# Reading a helical binder against a phosphoribosyltransferase domain

The target is a phosphoribosyltransferase domain-containing protein from Pseudomonadota: MMKPLYSAEAIAARVHDLGDALNRQFKGEQMVHTVVTMNGAAVFAADLIRRISTPQTLHFTGGSYFQGAIKQEVAMNPETLPSNFNQAPVLVIEDILDSGNAIRQLRQILSDRGAGPITVVTLFKRVGSPSVADHAAFSLPRELFVVGYGLDMDGRYRELPGIYTFENTVMTGQTGRC

The binder is a 64-residue minibinder, and its starting design reads: QEDDEDLDEAIQGVIKYGDLKAMTVEQFHRLVERAKKNPKYSKDVVYFLAVLYLRHAAEREAEQ

Predicted starting complex, target first:
């Protein structure tokens, strides 16, 4: 049975605070390149970008590991990103920081493509994860499996307005994103 | 090319918030259909535009 973890109201309050922080950070910038990792971050990103006053361009990346049919870790798809950011600031919006490998890889790609300051914001940071995100809305216990607010299980539950967990789901060696 | 400029301007207006408030469901549907036909815009872009619209509309309704 699903149990509520974060209400829609709690999420909205954190998104509001994050938006305020980002507006202070980007004050005076002409524009920001916003990179959304799809699909788990879509709802979070849609809510967050609407609170940012600085003009934005949107870019989308994410997906499975690139080794053909063999999944190993989340891979970045660099063809969806501009070839040159011209020293402009970049905002990266992720769903869950776990190993940090995807974030480190993305930071390197962005830096190699001439990004200015890179800011990484995640909806969740798992306890014990490396310090590679600049902001996180919430912390998650190790390996707690969550759904809702864009996060899915087998394509289900993305539409739920809050975040839910399943009783005892994480305790049994569940793997993968989200 | 003029269609591409108009489409780009409409998508930027959606991102800037204010033009989304002015769009009817029918206008948004047409925007999404145009984006689906343009190879510049992926399925991810179309999906995100739909999510963005729905989240904006829900926030407006809750604030009333």
């Amino acid at each position: 049975m699903m149990k509520p973890l974060y209400s829609a109201e709690a999420i909205a309050a954190r998104v509001h605070d994050l938006g305020d922080a980002l507006n202070r950070q980007f004050k005076g910038e002409q524009m920001v390149h916003t990179v959304v990792t799809m699909n788990g971050a879509a709802v979070f990103a849609a809510d967050l970008i609407r609170r940012i006053s600085t003009p934005q361009t949107l870019h989308f990346t994410g997906g499975s590991y690139f080794q053909g049919a063999i999944k190993q870790e989340v891979a970045m798809n660099p063809e969806t990103l501009p070839s040159n950011f011209n020293q402009a600031p970049v905002l990266v919006i992720e769903d869950i920081l776990d190993s940090g490998n995807a974030i480190r890889q993305l930071r390197q790609i962005l830096s190699d493509r001439g990004a200015g300051p890179i800011t990484v914001v995640t909806l969740f940071k798992r306890v014990g994860s490396p310090s590679v995100a600049d902001h996180a809305a919430f912390s998650l216990p190790r390996e707690l499996f969550v759904v809702g607010y864009g996060l899915d299980m087998d394509g289900r539950y993305r539409e739920l307005p809050g975040i839910y967990t399943f009783e005892n789901t994480v305790m049994t060696g569940q793997t993968g994103r989200c | 090319q003029e269609d591409d400029e108009d489409l780009d301007e409409a998508i930027q207006g959606v991102i800037k918030y204010g033009d989304l408030k002015a769009m009817t469901v029918e206008q948004f549907h047409r925007l999404v259909e145009r984006a689906k036909k343009n190879p510049k815009y992926s399925k991810d872009v179309v999906y995100f535009l739909a999510v963005l619209y729905l989240r904006h509309a829900a926030e407006r309704e809750a604030e009333q």

The target's site combines a helix (Ala42 to Arg51), strand residues (Val36, Gln56, Thr57, Leu58, Phe60) and loop residues including Met38 and Asn39. It is greasy in the middle, with charged Asp47, Arg50 and Arg51 toward one side. The binder has three helices. Helix 3 supplies most of the contacts, and the end of helix 1 meets the target's strands. Every structure and every effect on binding described here is the output of a computer model, and none has been measured at the bench.

Each mutant is built on the current lead, which at first is the starting design.

## The face of helix 3

Does Tyr47 to Glu make this binder stickier to the target? No, it is predicted to be far less sticky, and the starting design stays the lead. The binder's Tyr47 lies against the target's Met38, Asn39 and Ala42. With Glu47, the model no longer settles on a reliable placement. Swapping an aromatic ring for a negative charge probably suits this mostly nonpolar patch badly.

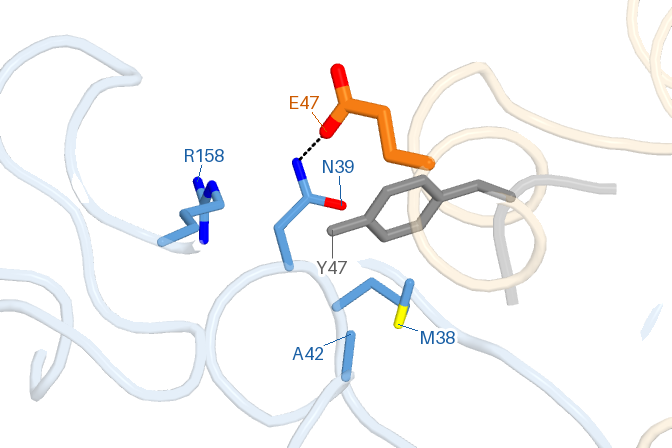
Close-up of Tyr47 to Glu near the target's Met38, Asn39 and Ala42, with the old side chain gray, the new one orange and the target's residues blue. These views use one predicted model apiece and draw its polar contacts as dashes; the description keeps to bonds found in a majority of the models.

Is the Phe48 to Tyr variant worth pursuing for binding? No, it is predicted to bind far worse, so the lead is unchanged. The binder's Phe48 is buried among the target's Met38, Ala42, Ala45, Ala46, Ile49, Leu58 and Phe60. Tyr48 has no dependable modelled position there. Tyrosine keeps the ring but adds a polar hydroxyl, which likely fits poorly among such greasy neighbors.

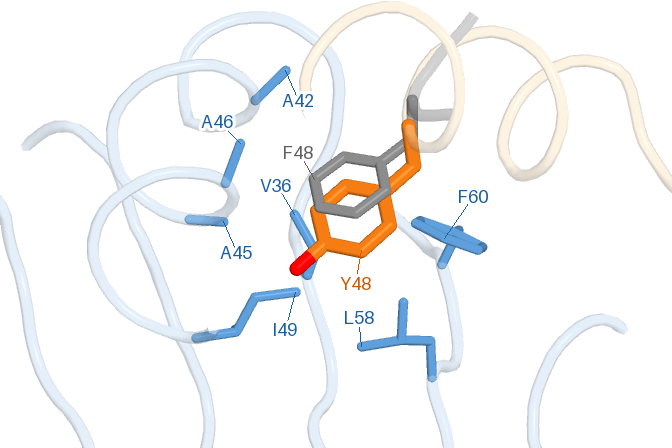
Close-up of Phe48 to Tyr, the variant laid onto the earlier design's pose, near the target's Ala42, Ala46, Ile49, Leu58 and Phe60.

Should Leu52 to Val be avoided? Yes, predicted binding drops, and the lead holds. The binder's Leu52 rests on the target's Ala46, Ile49 and Arg50, and the model cannot place Val52 with confidence. Valine is just as nonpolar but smaller, so it may fill this spot less well.

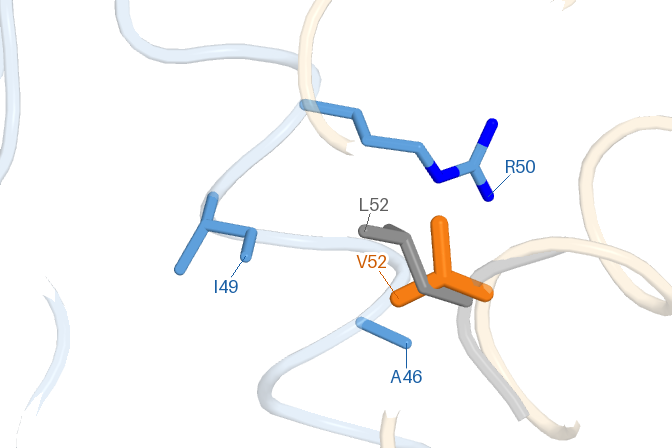
Close-up of Leu52 to Val near the target's Ala46, Ile49 and Arg50.

Is the pair Val45 to Thr and Arg55 to Lys likely to strengthen binding? No, it probably weakens it, and the predicted loss is large. The lead stays. Val45 touches the target's Phe60, while Arg55 leans on Val43 and forms a salt bridge with Asp47. Neither replacement is placed reliably. Lysine keeps the positive charge, so charge alone does not account for the loss; threonine's added polarity beside Phe60 may contribute. The two substitutions are not separated.

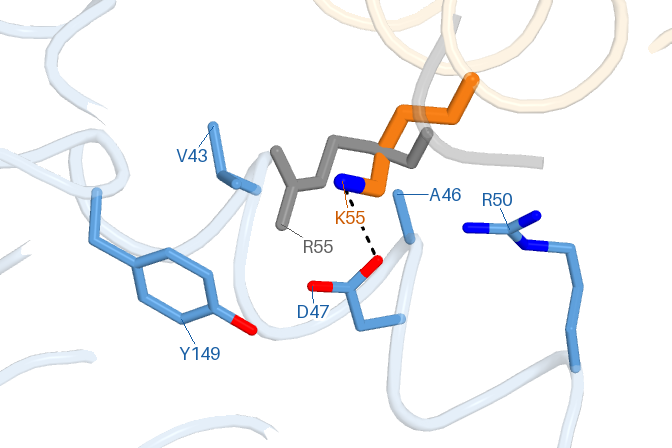
Close-up of Arg55 to Lys near the target's Val43, Ala46, Asp47 and Arg50.

## The loop after helix 1, and its neighbors

Could Gln1 to Met, Gly18 to Pro, His56 to Tyr and Ala57 to Ile together weaken the interaction with the target? Unlikely; it is expected to stay similar, and the lead is kept. Met1 and Ile57 reach nothing on the target, like the residues they replace. Tyr56 only grazes the target's Arg50, as His56 does, and Pro18 comes just within reach of Gln56. With so little contact at stake, a flat result is unsurprising.

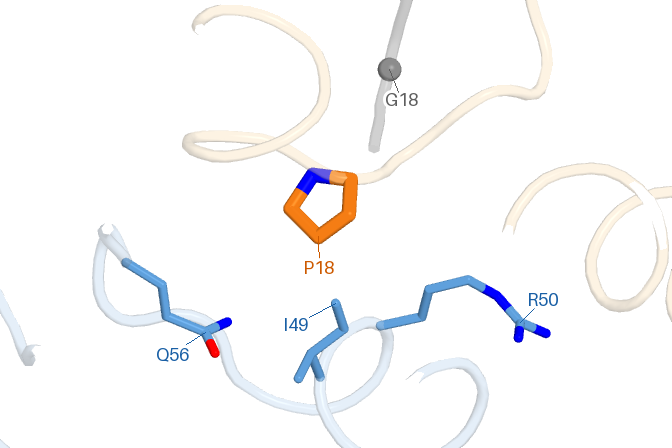
Close-up of Gly18 to Pro, the old binder laid onto the new pose, near the target's Ile49, Arg50 and Gln56.

If we make Gly18 to Leu and Asp44 to Glu, do we lose affinity? No, the model predicts that we gain it, and this mutant becomes the current lead. Gly18, in the loop, has no steady contact, whereas Leu18 reaches the target's Ile49. Glu44 keeps Asp44's contact with Met38. Nearby, Ile15 gains a backbone-to-backbone hydrogen bond with the target's Leu58, though Phe48 lets go of Leu58. Leucine's added nonpolar surface is a likely help, but the pair was not split.

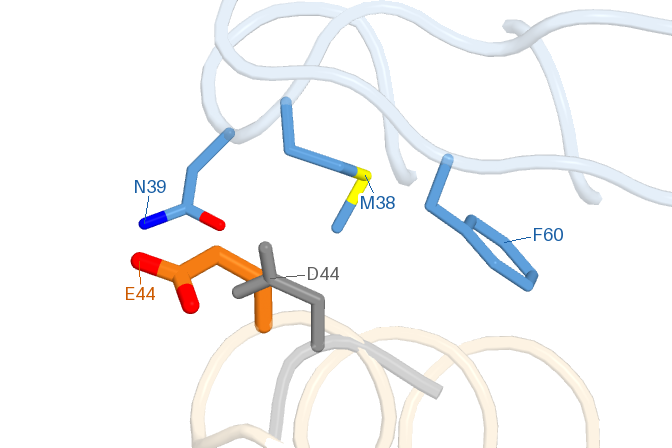
Close-up of Asp44 to Glu near the target's Met38, Asn39 and Phe60.

Does combining Ala10 to Leu, Ile15 to Leu, Asn38 to Ser and Leu54 to Arg make this binder stickier to the target? Yes, it is predicted to be stickier, and all four substitutions carry forward. Only position 15 touches the target. Leu15 keeps the backbone hydrogen bond with Leu58 and shifts its side chain from Leu58 to Phe60. That is a trade of one nonpolar partner for another, so the contacts do not clearly explain the gain.

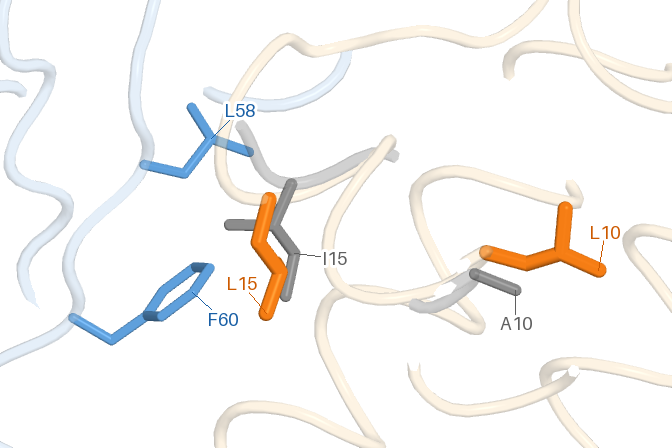
Close-up of Ile15 to Leu and Ala10 to Leu near the target's Leu58 and Phe60.

## Away from the contact surface

Is the variant with Asp6 to Glu and His29 to Tyr worth pursuing for binding? No, it is predicted to bind worse, and the lead remains. Asp6 in helix 1 and His29 in helix 2 have no steady contact with the target before or after the change. The interface gives no reason for the drop; an effect inside the binder is possible but not shown.

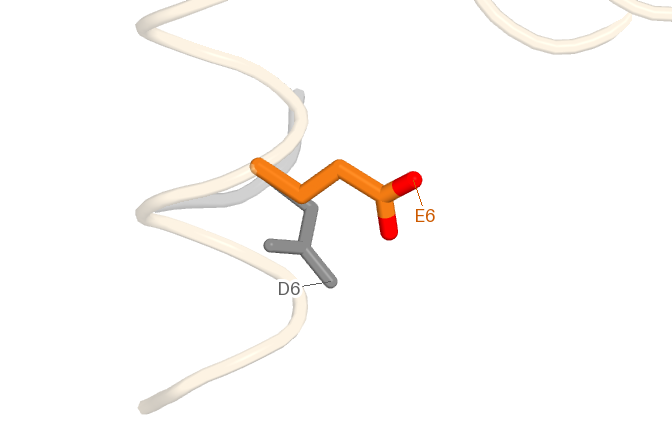
Close-up of Asp6 to Glu, where no target residue is close enough to be drawn.

## Helix 3 revisited

Should Tyr47 to Phe be avoided? Yes, predicted binding drops, and the lead stands. Phe47 still lies against the target's Met38, Asn39 and Ala42, exactly the partners of Tyr47. The substitution removes only the hydroxyl, so that polar group probably matters here, even though the listed contacts do not show how.

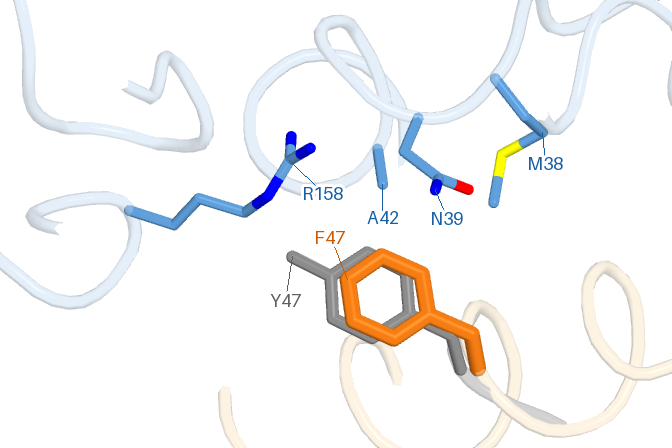
Close-up of Tyr47 to Phe near the target's Met38, Asn39 and Ala42.

Is Leu52 to Met likely to strengthen binding? No, it probably weakens it, with a large predicted loss, so the lead is retained. Met52 keeps Leu52's contacts with the target's Ala46 and Arg50. The changes appear elsewhere: the backbone hydrogen bonds from Leu15 to Leu58 and from Lys16 to Thr57 vanish, and Leu20 leaves Arg50. Leu15 and Val51 pick up Leu58 and Ala42, apparently without making up the difference. Methionine is nonpolar too, so the site seems to want leucine's particular shape.

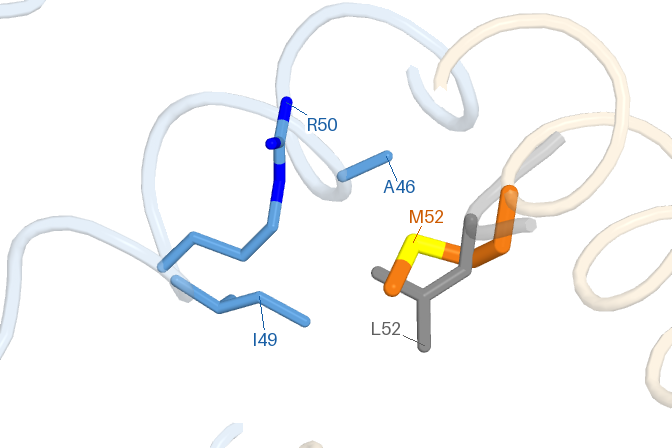
Close-up of Leu52 to Met near the target's Ala46, Ile49 and Arg50.

## Both helices at once

Could Leu10 to Glu, Lys16 to Asn, Glu26 to Pro and Val51 to Thr together weaken the interaction with the target? Yes, the model says they likely weaken it, and the lead is unchanged. Thr51 still touches the target's Val43, and positions 10 and 26 make no steady contact. At position 16, the backbone hydrogen bond to Thr57 gives way to a glancing approach to Gln56 and Thr57. Leu15 gains Leu58. The lost hydrogen bond may matter, but four substitutions came together.

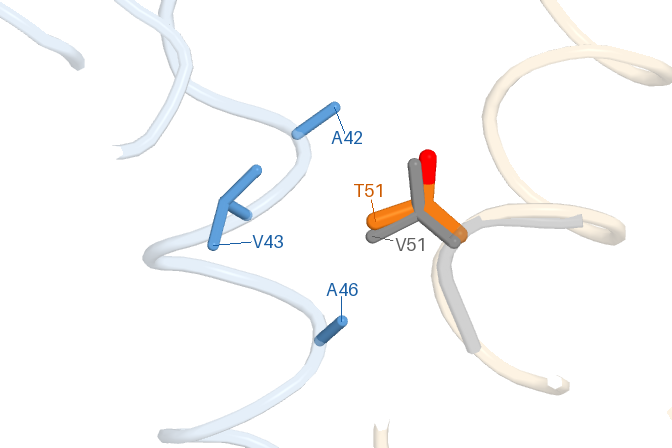
Close-up of Val51 to Thr near the target's Ala42, Val43 and Ala46.

If we make Leu20 to His, Leu52 to Pro, Arg55 to Met and Glu59 to Lys, do we lose affinity? Yes, predicted affinity falls far, and the lead stays put. In the lead, Leu20 touches the target's Arg50, Leu52 covers Ala46 and Arg50, Arg55 pairs with Asp47, and Glu59 pairs with Arg50 and Arg51. None of the four new residues has a trustworthy position. Lys59 would set a positive charge near two arginines, a plausible source of repulsion, though no single change can be blamed.

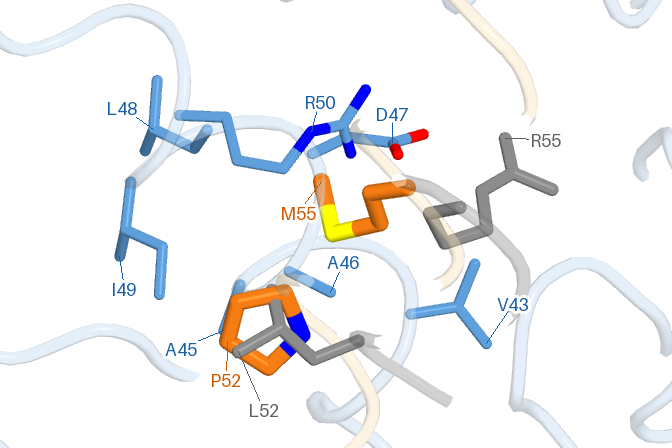
Close-up of Arg55 to Met and Leu52 to Pro, the variant laid onto the earlier design's pose, near the target's Val43, Ala46, Asp47 and Arg50.

Does Leu31 to Val make this binder stickier to the target? Yes, it is predicted to be stickier, and Val31 joins the current lead. Position 31, in helix 2, has no steady contact with the target either way. The one gain listed is a backbone-to-backbone hydrogen bond between the binder's Tyr17 and the target's Gln56. How a distant side chain brings this about is not evident from the contacts.

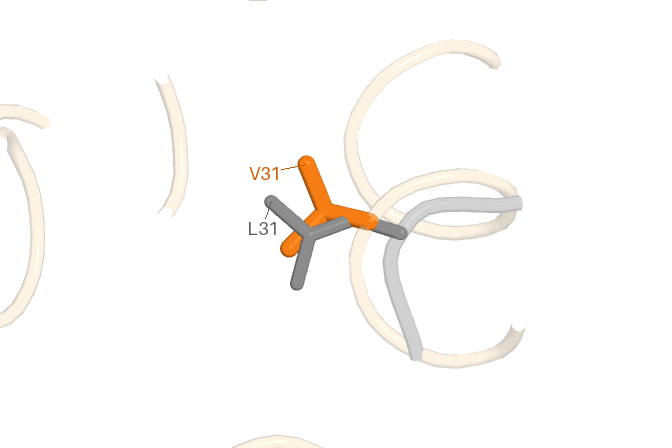
Close-up of Leu31 to Val, where no target residue is close enough to be drawn.

## Helix 3 together with the end of helix 1

Is the variant with Tyr17 to Gln, Phe48 to Trp, Leu52 to Glu and His56 to Asp worth pursuing for binding? No, it is predicted to bind far worse, and the lead is kept. Tyr17 contributes its backbone bond to Gln56, Phe48 fills the greasy center, Leu52 covers Ala46 and Arg50, and His56 only skims Arg50. All four replacements lack a dependable pose. Glu52 puts a charge where a nonpolar side chain sat, which may hurt, but the shares are unknown.

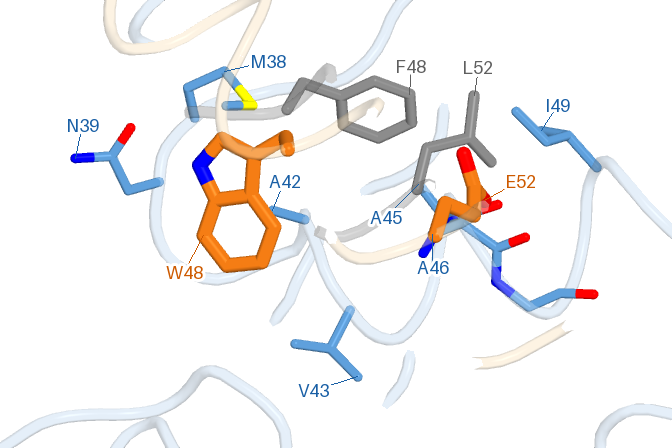
Close-up of Phe48 to Trp and Leu52 to Glu, the variant laid onto the earlier design's pose, near the target's Met38, Ala42, Ala46 and Ile49.

Should Lys16 to Glu, Leu20 to Lys, Glu44 to Asp and Arg55 to Met be avoided as a set? Yes, predicted binding drops sharply, and the lead survives. The lead's Lys16 has its backbone bond to Thr57, Leu20 touches Arg50, Glu44 touches Met38, and Arg55 pairs with Asp47. The model is unsure where any of the replacements sit. Met55 cannot form that salt bridge, a likely cost, although the set does not isolate it.

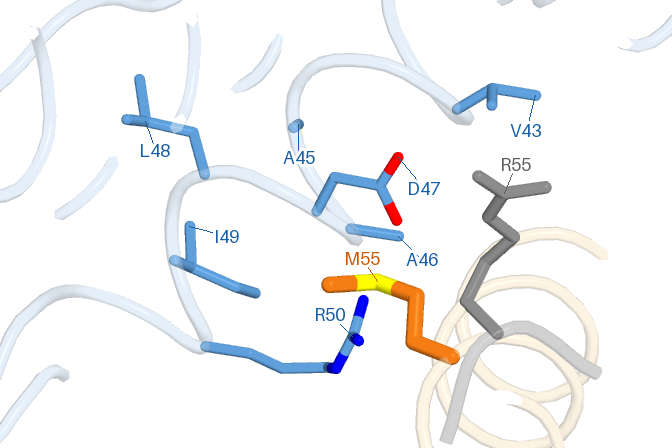
Close-up of Arg55 to Met, the variant laid onto the earlier design's pose, near the target's Val43, Ala46, Asp47 and Arg50.

Is the pair Glu44 to Arg and Arg55 to Ile likely to strengthen binding? No, it probably weakens it, by a large predicted margin, and the lead remains. Arg44 keeps the contact with the target's Met38. Ile55 loses Val43 and the salt bridge, merely skirting Ala46, Asp47 and Arg50. Backbone bonds from Lys16 to Thr57 and Leu18 to Gln56 also disappear, as does Leu52's contact with Arg50; Leu18 gains Leu58. An uncharged side chain facing Asp47 is a reasonable suspect, not a proven one.

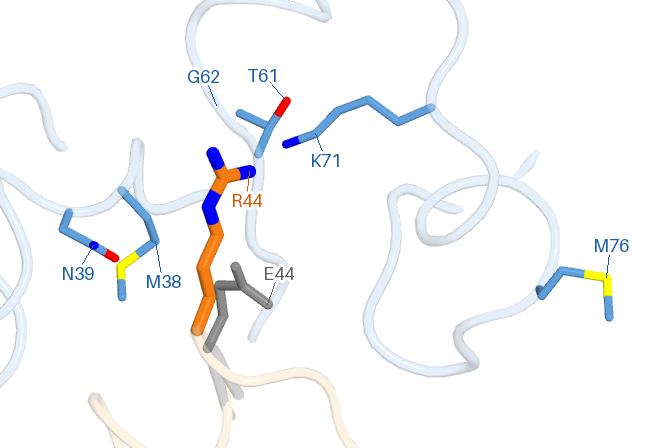
Close-up of Glu44 to Arg near the target's Met38, Asn39, Thr61 and Lys71.

Could Glu44 to Val, Leu52 to Tyr, Arg55 to Lys and His56 to Arg together weaken the interaction with the target? Yes, they likely weaken it, and heavily, in the model; the lead is untouched. These positions meet Met38, Ala46, Asp47 and Arg50 in the lead, with His56 contributing little. Afterward none is positioned with confidence. Tyr52 is much bulkier than leucine and may not fit, but the effects remain tangled.

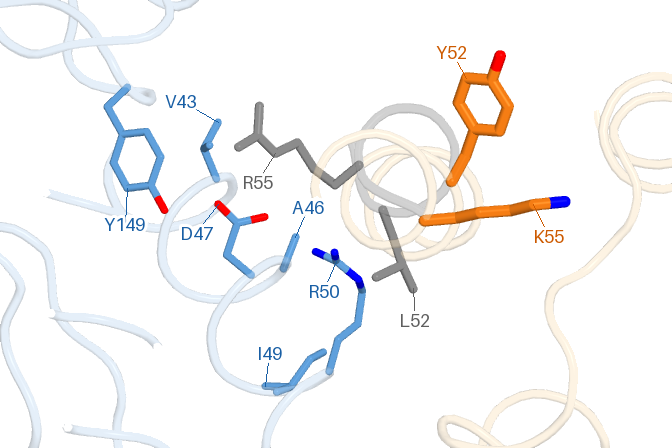
Close-up of Arg55 to Lys and Leu52 to Tyr, the variant laid onto the earlier design's pose, near the target's Val43, Ala46, Asp47 and Arg50.

If we make Tyr17 to Asp, Phe48 to Tyr, Val51 to Leu and Glu59 to Asp, do we lose affinity? Yes, predicted affinity falls by a wide margin, and the lead does not change. Tyr17's backbone bond to Gln56, Phe48's broad nonpolar contact, Val51's hold on Ala42 and Val43, and Glu59's salt bridges all lose a confident model. Tyr48 alone was costly in the starting design, so its hydroxyl may contribute again; the other three remain unresolved.

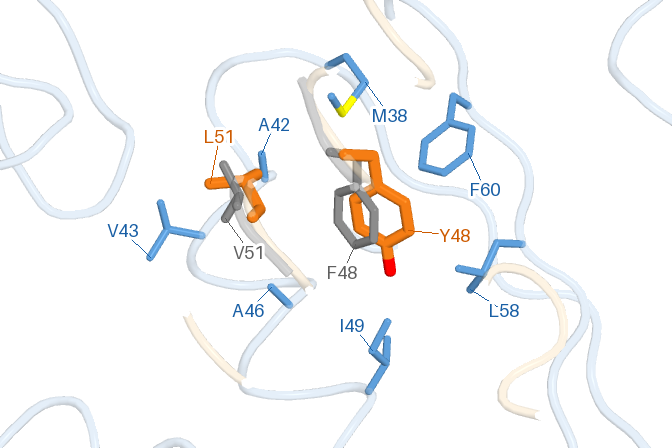
Close-up of Phe48 to Tyr and Val51 to Leu, the variant laid onto the earlier design's pose, near the target's Ala42, Val43, Ile49 and Phe60.

The best design overall is therefore the lead completed by Leu31 to Val, which also carries Leu10, Leu15, Leu18, Ser38, Glu44 and Arg54. It is predicted to bind far better than the starting design: QEDDEDLDELIQGVLKYLDLKAMTVEQFHRVVERAKKSPKYSKEVVYFLAVLYRRHAAEREAEQ

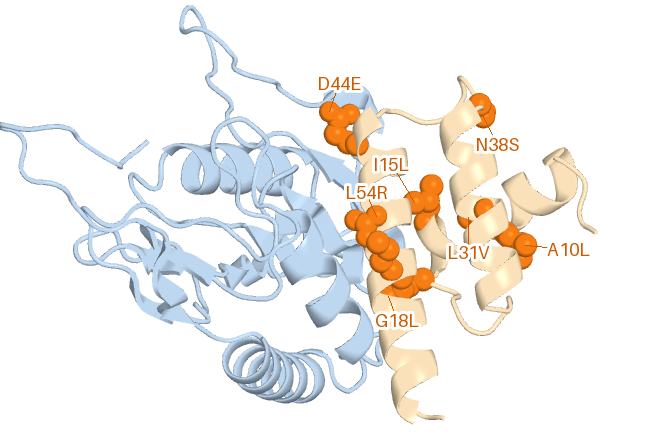
The whole final complex, with the target pale blue, the binder pale orange and the side chains that differ from the start shown as orange spheres.

## What this target wants from a binder

The predictions favor a nonpolar core on helix 3. Position 48 wants phenylalanine: tyrosine alone is costly, and tryptophan fails within a group. Position 52 wants leucine, since valine and methionine each lose on their own. Position 47 favors tyrosine, both ring and hydroxyl.

Around that core, charge should complement the target. Arg55 faces Asp47, and Glu59 faces Arg50 and Arg51. Lysine, methionine and isoleucine at 55, and lysine and aspartate at 59, appear only in losing groups, so keeping the originals is prudent rather than proven. The same caution covers Val45 and Val51.

At the end of helix 1, the favored design has leucines at 15, 18 and 20 and backbone hydrogen bonds along the target's Gln56 to Leu58 strand. Leu15 and Leu18 arrived in improving groups, so their individual shares are unknown. Glu44 likewise arrived with Leu18, and its replacements failed only in company.

What to avoid, then, is polarity or charge in the greasy center, and casual resizing of Leu52. Residues far from the target deserve care too: Leu31 to Val helps in the model without touching the target at all.